A surface that mixes exposed hydrophobic side chains with charged ones poses a chemical problem: a binder must cover the nonpolar groups without stripping water from charges it cannot compensate. The site considered here, on a bacterial plasmid stabilization protein, was of this kind, with phenylalanines and leucines lying among glutamates and lysines across helices, strands and loops. All structures and binding effects described are model predictions, and experiments might show something different.

The target sequence was: MFQLIFTESYFKKEKTFLKKHNELTDKYKNILKLLELNPNHPSLKLHKLQGKFQDKYAISLTYSYRILLSFAVVENEILLIDIGNHEDVY

The starting binder was a 119-residue nanobody: EVQLVESGGGLVQPGGSLRLSCAASGFTVSDYTMSWVRQAPGKGLEWVSYIYPNVDVTNYADSVKGRFTISRDNSKNTLYLQMNSLRAEDTASYYCARRSLRTHELDVWGQGTLVTVSS

A model of the two together, with the target as the first chain:
Amino acid sequence: MFQLIFTESYFKKEKTFLKKHNELTDKYKNILKLLELNPNHPSLKLHKLQGKFQDKYAISLTYSYRILLSFAVVENEILLIDIGNHEDVY
Amino acid sequence: EVQLVESGGGLVQPGGSLRLSCAASGFTVSDYTMSWVRQAPGKGLEWVSYIYPNVDVTNYADSVKGRFTISRDNSKNTLYLQMNSLRAEDTASYYCARRSLRTHELDVWGQGTLVTVSS
């Protein structure tokens, strides 16, 4: 089971995102719980990013919205990096 | 000044309930991952529960899952631990702590509140 690490940058972006998209709050909570339990769950669509996002991954919140993350060097920790629509995150 | 103050500990019979409070000052509780940690007499620290910033996503140690509930009241800037179906092995000093957004370590701790579960 993984512990999620909220960076200062992610915390601010999460607040802004959920203000704009308060209807996604319950789905977001469920995605965080699933990410803690199994980041490889098929519904998350975890995939490694390329180019300027070396060693970064994305998961799907919705068809349009993504969460950017990395796996920390500390075992069983996931660093949350960014949240937003596909074009803003990548 | 950043401070956490726990309260609500005491003596309770097995099967009983207590609610611990952790009043925060100098920072906003909902901006941080907040944790409960306990230490039984003569033992090491044991993580109990945490709650993530902004959203009420929580996690629990297996030993307390289903019996304890972490929550926060943002209007009072206070963290809670509702402890139900208490057992003798829950006897410990209970601490609340804040996880740093910068170092990701627990950087602010309360003084602890003692819970004793005994018949």

Residues were numbered sequentially along each chain, without an antibody numbering scheme. Each candidate was made from, and compared with, the running best.

R99D, in CDR3, was predicted to weaken binding. The binder's Arg99 had donated a hydrogen bond to Gln3 on a target strand. Aspartate is shorter and oppositely charged, and may have been unable to reach this partner, although the candidate could not be placed reliably.

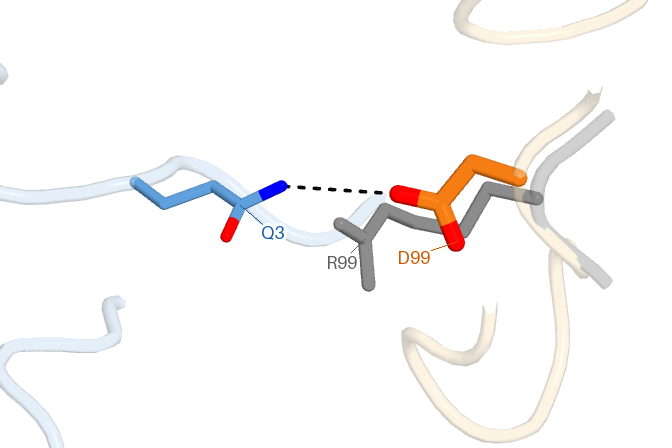
R99D beside target Gln3, with the old side chain in gray, the new one in orange and target residues in blue. In every panel, a dashed line is a polar contact in that particular model; only those that persist from model to model count as bonds in the text.

With P53A, in CDR2, predicted affinity was far lower. Pro53 had rested against the target's Phe6 and Phe11, and the alanine variant adopted no convincing binding mode. Proline offers both a compact nonpolar ring and a restrained backbone, and either could have mattered.

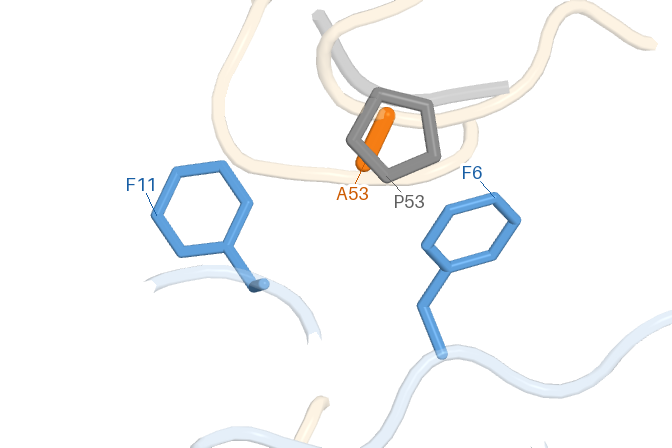
P53A, laid onto the earlier design's pose, with target Phe6 and Phe11.

N54F, at the next CDR2 position, was predicted to strengthen binding. Asn54 had touched the target's Phe11 and hydrogen-bonded to Glu14, whereas phenylalanine lay against Phe11, Lys15 and Leu18. Covering this helical patch, probably including the aliphatic stem of the lysine, appeared to be worth more than the lost hydrogen bond. This candidate became the running best.

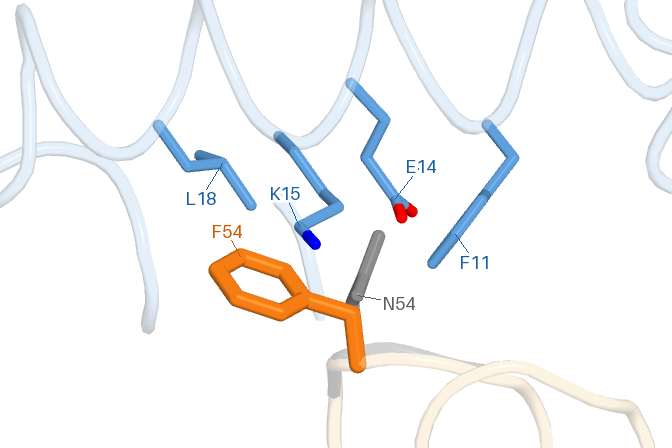
N54F with target Phe11, Glu14, Lys15 and Leu18.

N59L, also in CDR2, left predicted affinity essentially unchanged. Asparagine had only grazed the target's Met1 and Glu36, while leucine packed against both and against Gln3. The binder's Tyr50 meanwhile switched its hydrogen bond from Glu36 to Gln3, which may have offset the added packing. The mutation was not retained at this stage.

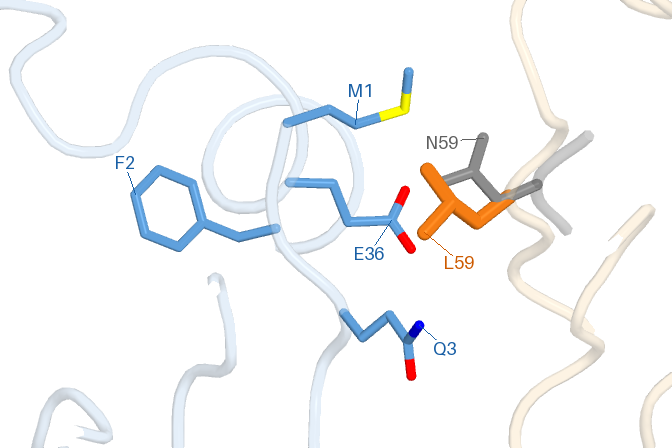
N59L with target Met1, Phe2, Gln3 and Glu36.

S30D, in CDR1, made no appreciable difference to predicted binding. Serine and aspartate both merely brushed the target's Phe11, so the new charge probably stayed in solvent. Ser30 was kept.

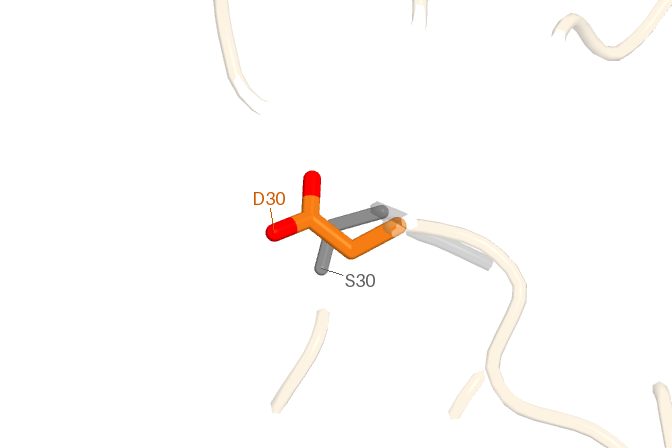
S30D, with no target residue near enough to be drawn.

Predicted affinity was far higher with L101Y, in CDR3. In the running best, Leu101 had packed only against the target's Glu8, but tyrosine spanned Phe6, Thr7, Glu8 and Phe11. Its broad ring plausibly suited the two phenylalanines, and its hydroxyl the polar residues beside them. The running best now carried N54F/L101Y.

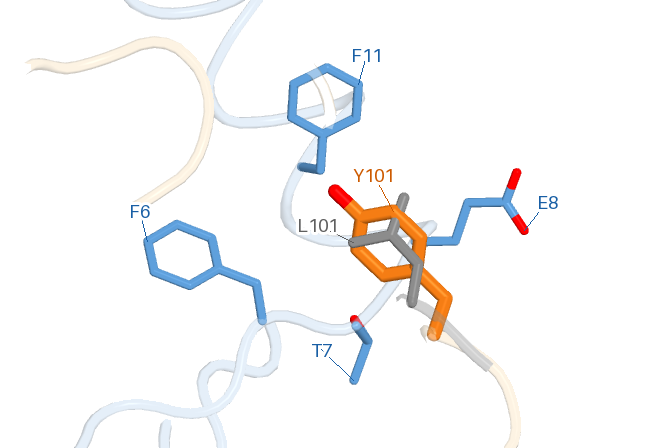
L101Y with target Phe6, Thr7, Glu8 and Phe11.

D31I, in CDR1, was predicted to weaken binding greatly. Both side chains touched the target's Phe11, but with isoleucine present the binder's Tyr101 lost its own contact there, suggesting that the branched residue disturbed its neighbour. The mutation also removed a charge near target Lys15, with which Asp31 had formed a salt bridge in the starting design.

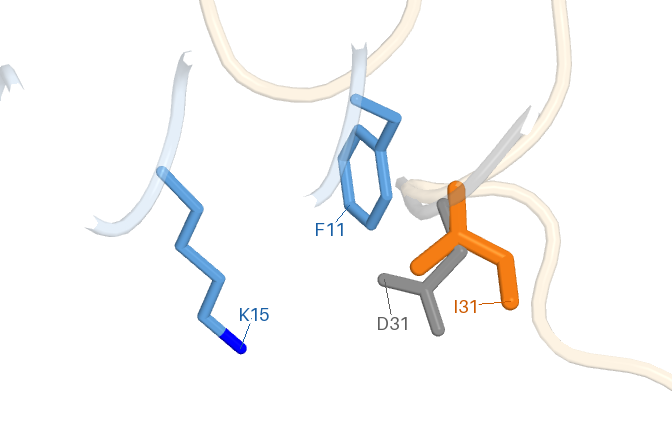
D31I with target Phe11 and Lys15.

For R99K, predicted affinity was about the same. Arginine had hydrogen-bonded to the target's Gln3 and packed on Ile5, whereas lysine scarcely reached Gln3. Taken with R99D, this suggested that length or positive charge mattered more than those particular contacts. Arg99 remained.

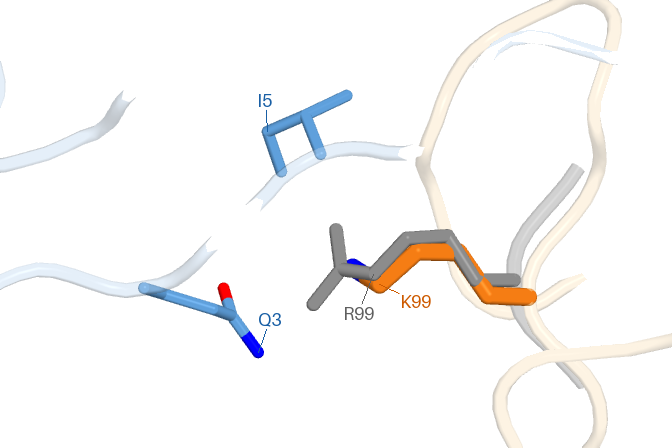
R99K with target Gln3 and Ile5.

P53H lowered predicted affinity sharply. Histidine preserved the contacts with the target's Phe6 and Phe11 and added packing and a hydrogen bond at Glu14, so the contacts did not explain the result. Since both a smaller and a larger replacement fared badly, proline's particular shape or its hold on the CDR2 backbone was probably important.

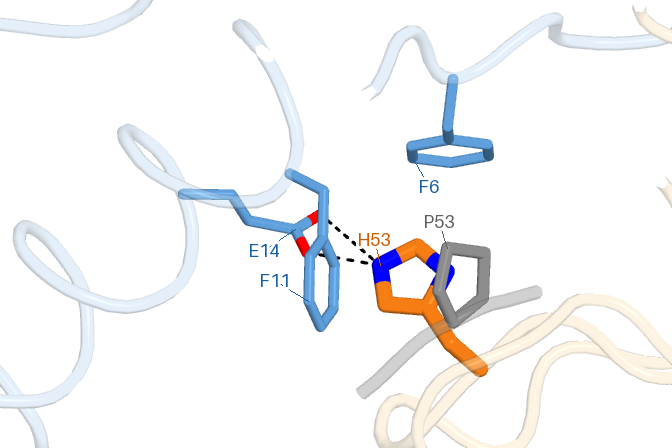
P53H with target Phe6, Phe11 and Glu14.

Y52D, in CDR2, was predicted to weaken binding severely. Tyr52 had packed against the target's Leu4, Phe6 and Glu36 while hydrogen-bonding to the Leu4 backbone and to Glu36. The variant had no dependable bound arrangement; presumably aspartate could not replace the ring, and it may also have been repelled by Glu36.

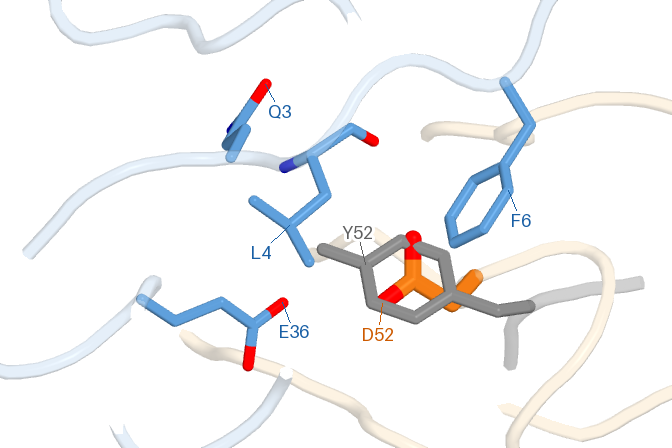
Y52D with target Gln3, Leu4, Phe6 and Glu36.

S30R had little effect on predicted affinity and was set aside. Arginine found no lasting partner where serine had skimmed the target's Phe11, and the binder's Arg99 lost its hydrogen bond to Gln3 without evident cost. Tolerance of either charge suggested that position 30 lay outside the working interface.

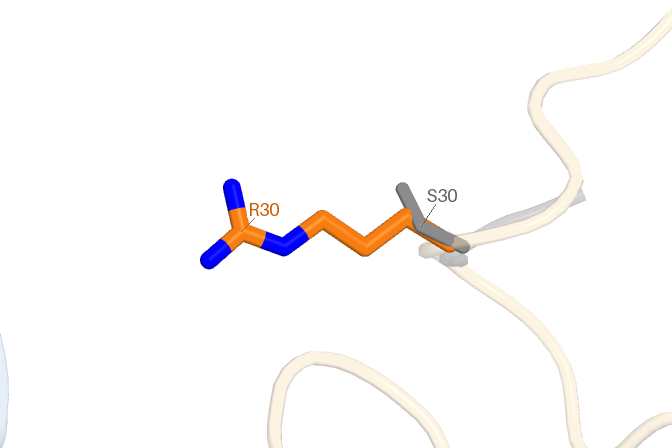
S30R, with no target residue within drawing range.

Predicted binding held steady with Y50H, in CDR2. Like tyrosine, histidine packed on the target's Gln3 and hydrogen-bonded to Glu36. The binder's framework Trp47 gained contact with Met1, and its Asn59 with Glu36, but these additions brought no clear benefit and the running best stood.

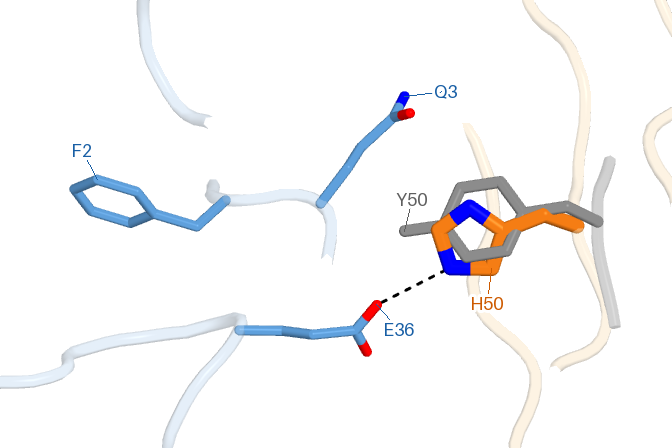
Y50H with target Phe2, Gln3 and Glu36.

H104R, in CDR3, was likewise neutral for predicted affinity. Arginine kept histidine's contact with the target's Ile5 and extended to Leu79. Neither strand residue could pair with its charge, which perhaps limited the value of the extra reach, and His104 stayed.

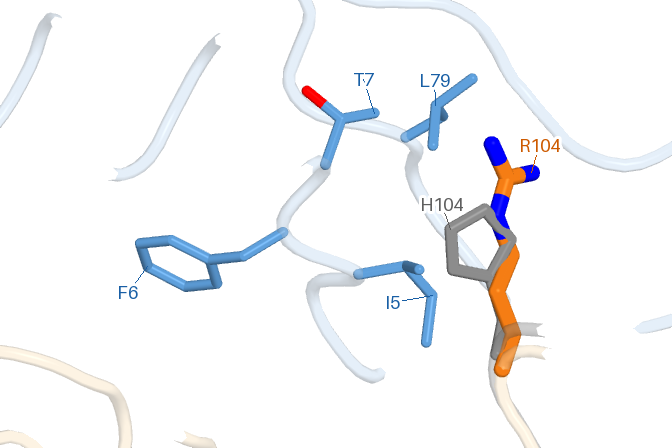
H104R with target Ile5, Phe6, Thr7 and Leu79.

Y50L/N59L was predicted to strengthen binding. In the running best, Tyr50 and Asn59 had both hydrogen-bonded to the target's Glu36, while packing on Gln3 and Met1 respectively. The leucines gave up those bonds, Leu50 staying against Gln3 and Leu59 covering Met1, Gln3 and Glu36. They may have formed a joint nonpolar patch, with Tyr52 still providing Glu36 a polar partner. N59L had been neutral in an earlier background and Y50L was never tried alone, so the gain could be assigned only to the pair. Both were carried forward.

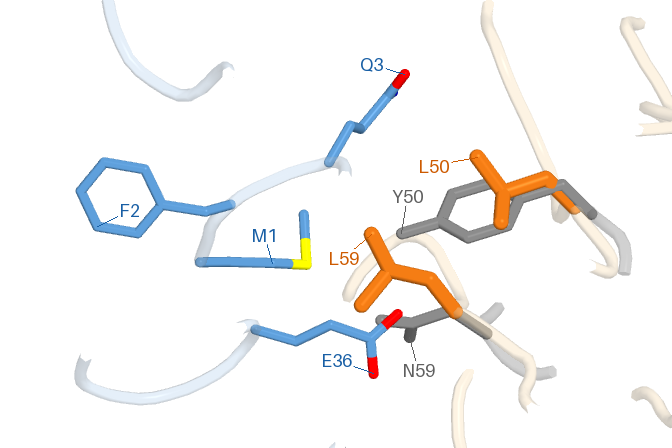
Y50L/N59L with target Met1, Phe2, Gln3 and Glu36.

With L50I/Y101F, predicted affinity was much lower. Ile50 still met the target's Gln3, and Phe101 still met Phe6, Thr7, Glu8 and Phe11, leaving the loss unexplained by contacts. Branching next to the backbone at position 50, removal of the hydroxyl at 101, or both could have been responsible.

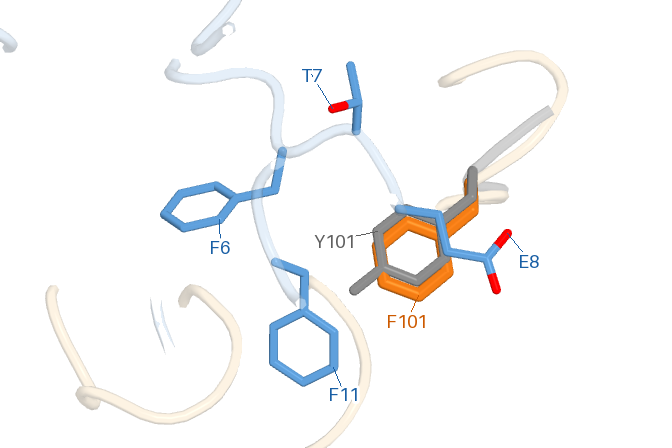
The Y101F mutation of this pair, with target Phe6, Thr7, Glu8 and Phe11.

Y101K was predicted to weaken binding markedly. Lysine retained contact with the target's Glu8 but abandoned Phe6, Thr7 and Phe11, much as leucine had. A complementary charge thus seemed a poor substitute for tyrosine's broad coverage.

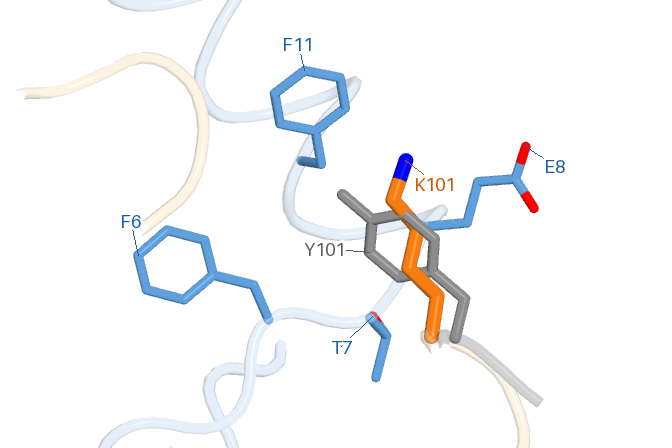
Y101K with target Phe6, Thr7, Glu8 and Phe11.

A large fall in predicted affinity followed Y52G. Glycine removed the side chain that had packed on the target's Leu4, Phe6 and Glu36, and no trustworthy complex emerged. Because no charge was introduced this time, loss of the tyrosine itself was the simplest explanation for both results at this position.

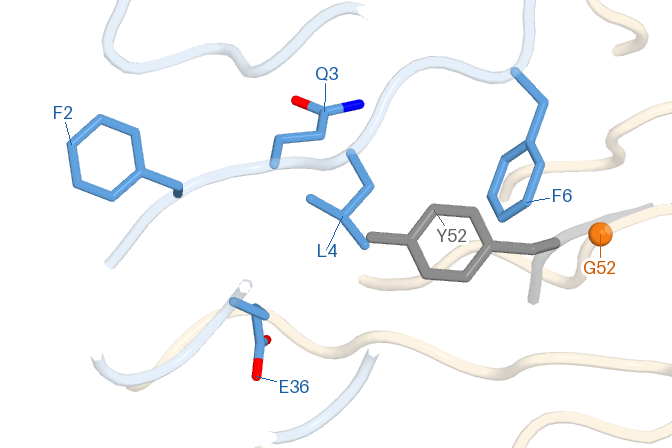
Y52G with target Phe2, Gln3, Leu4, Phe6 and Glu36.

L59S gave a lower predicted affinity. Serine formed a hydrogen bond to the target's Glu36 but surrendered leucine's packing on Met1, Gln3 and Glu36. With Leu50 alongside, nonpolar bulk at position 59 was apparently worth more than that bond.

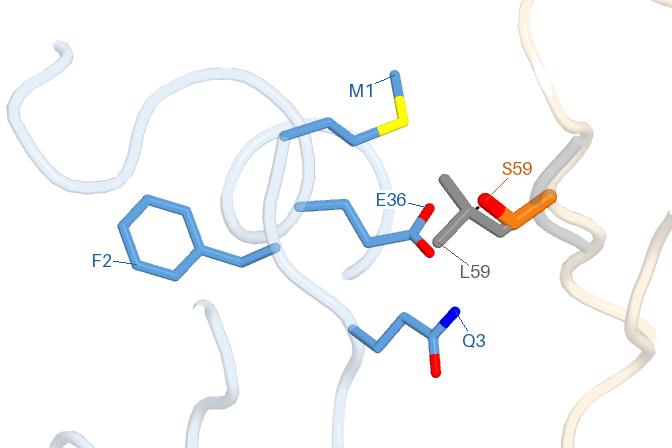
L59S with target Met1, Phe2, Gln3 and Glu36.

The best design overall was therefore Y50L/N54F/N59L/L101Y, with a confidently modelled interface and a predicted affinity far above that of the starting nanobody. Its sequence was: EVQLVESGGGLVQPGGSLRLSCAASGFTVSDYTMSWVRQAPGKGLEWVSLIYPFVDVTLYADSVKGRFTISRDNSKNTLYLQMNSLRAEDTASYYCARRSYRTHELDVWGQGTLVTVSS

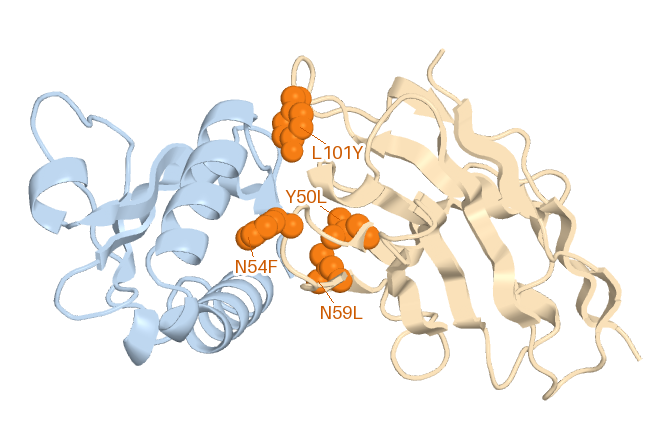
The whole final complex, with the target in pale blue, the binder in pale orange and the side chains that differ from the start as orange spheres.

The predictions favored a binder that covered the target's Phe6 and Phe11 with rings: tyrosine at 52, which also hydrogen-bonded to the Leu4 backbone and Glu36, proline at 53, and tyrosine at 101. Around this core they favored phenylalanine at 54 against the helix bearing Lys15 and Leu18, and leucines together at 50 and 59 over Met1 and Gln3. Aspartate was preferred to isoleucine at 31, and a long, basic side chain suited 99, while 30 and 104 tolerated the changes tried. The changes to avoid were replacing the core rings, placing an acid at 99, combining Ile50 with Phe101, and trading broad packing for an isolated hydrogen bond or charge.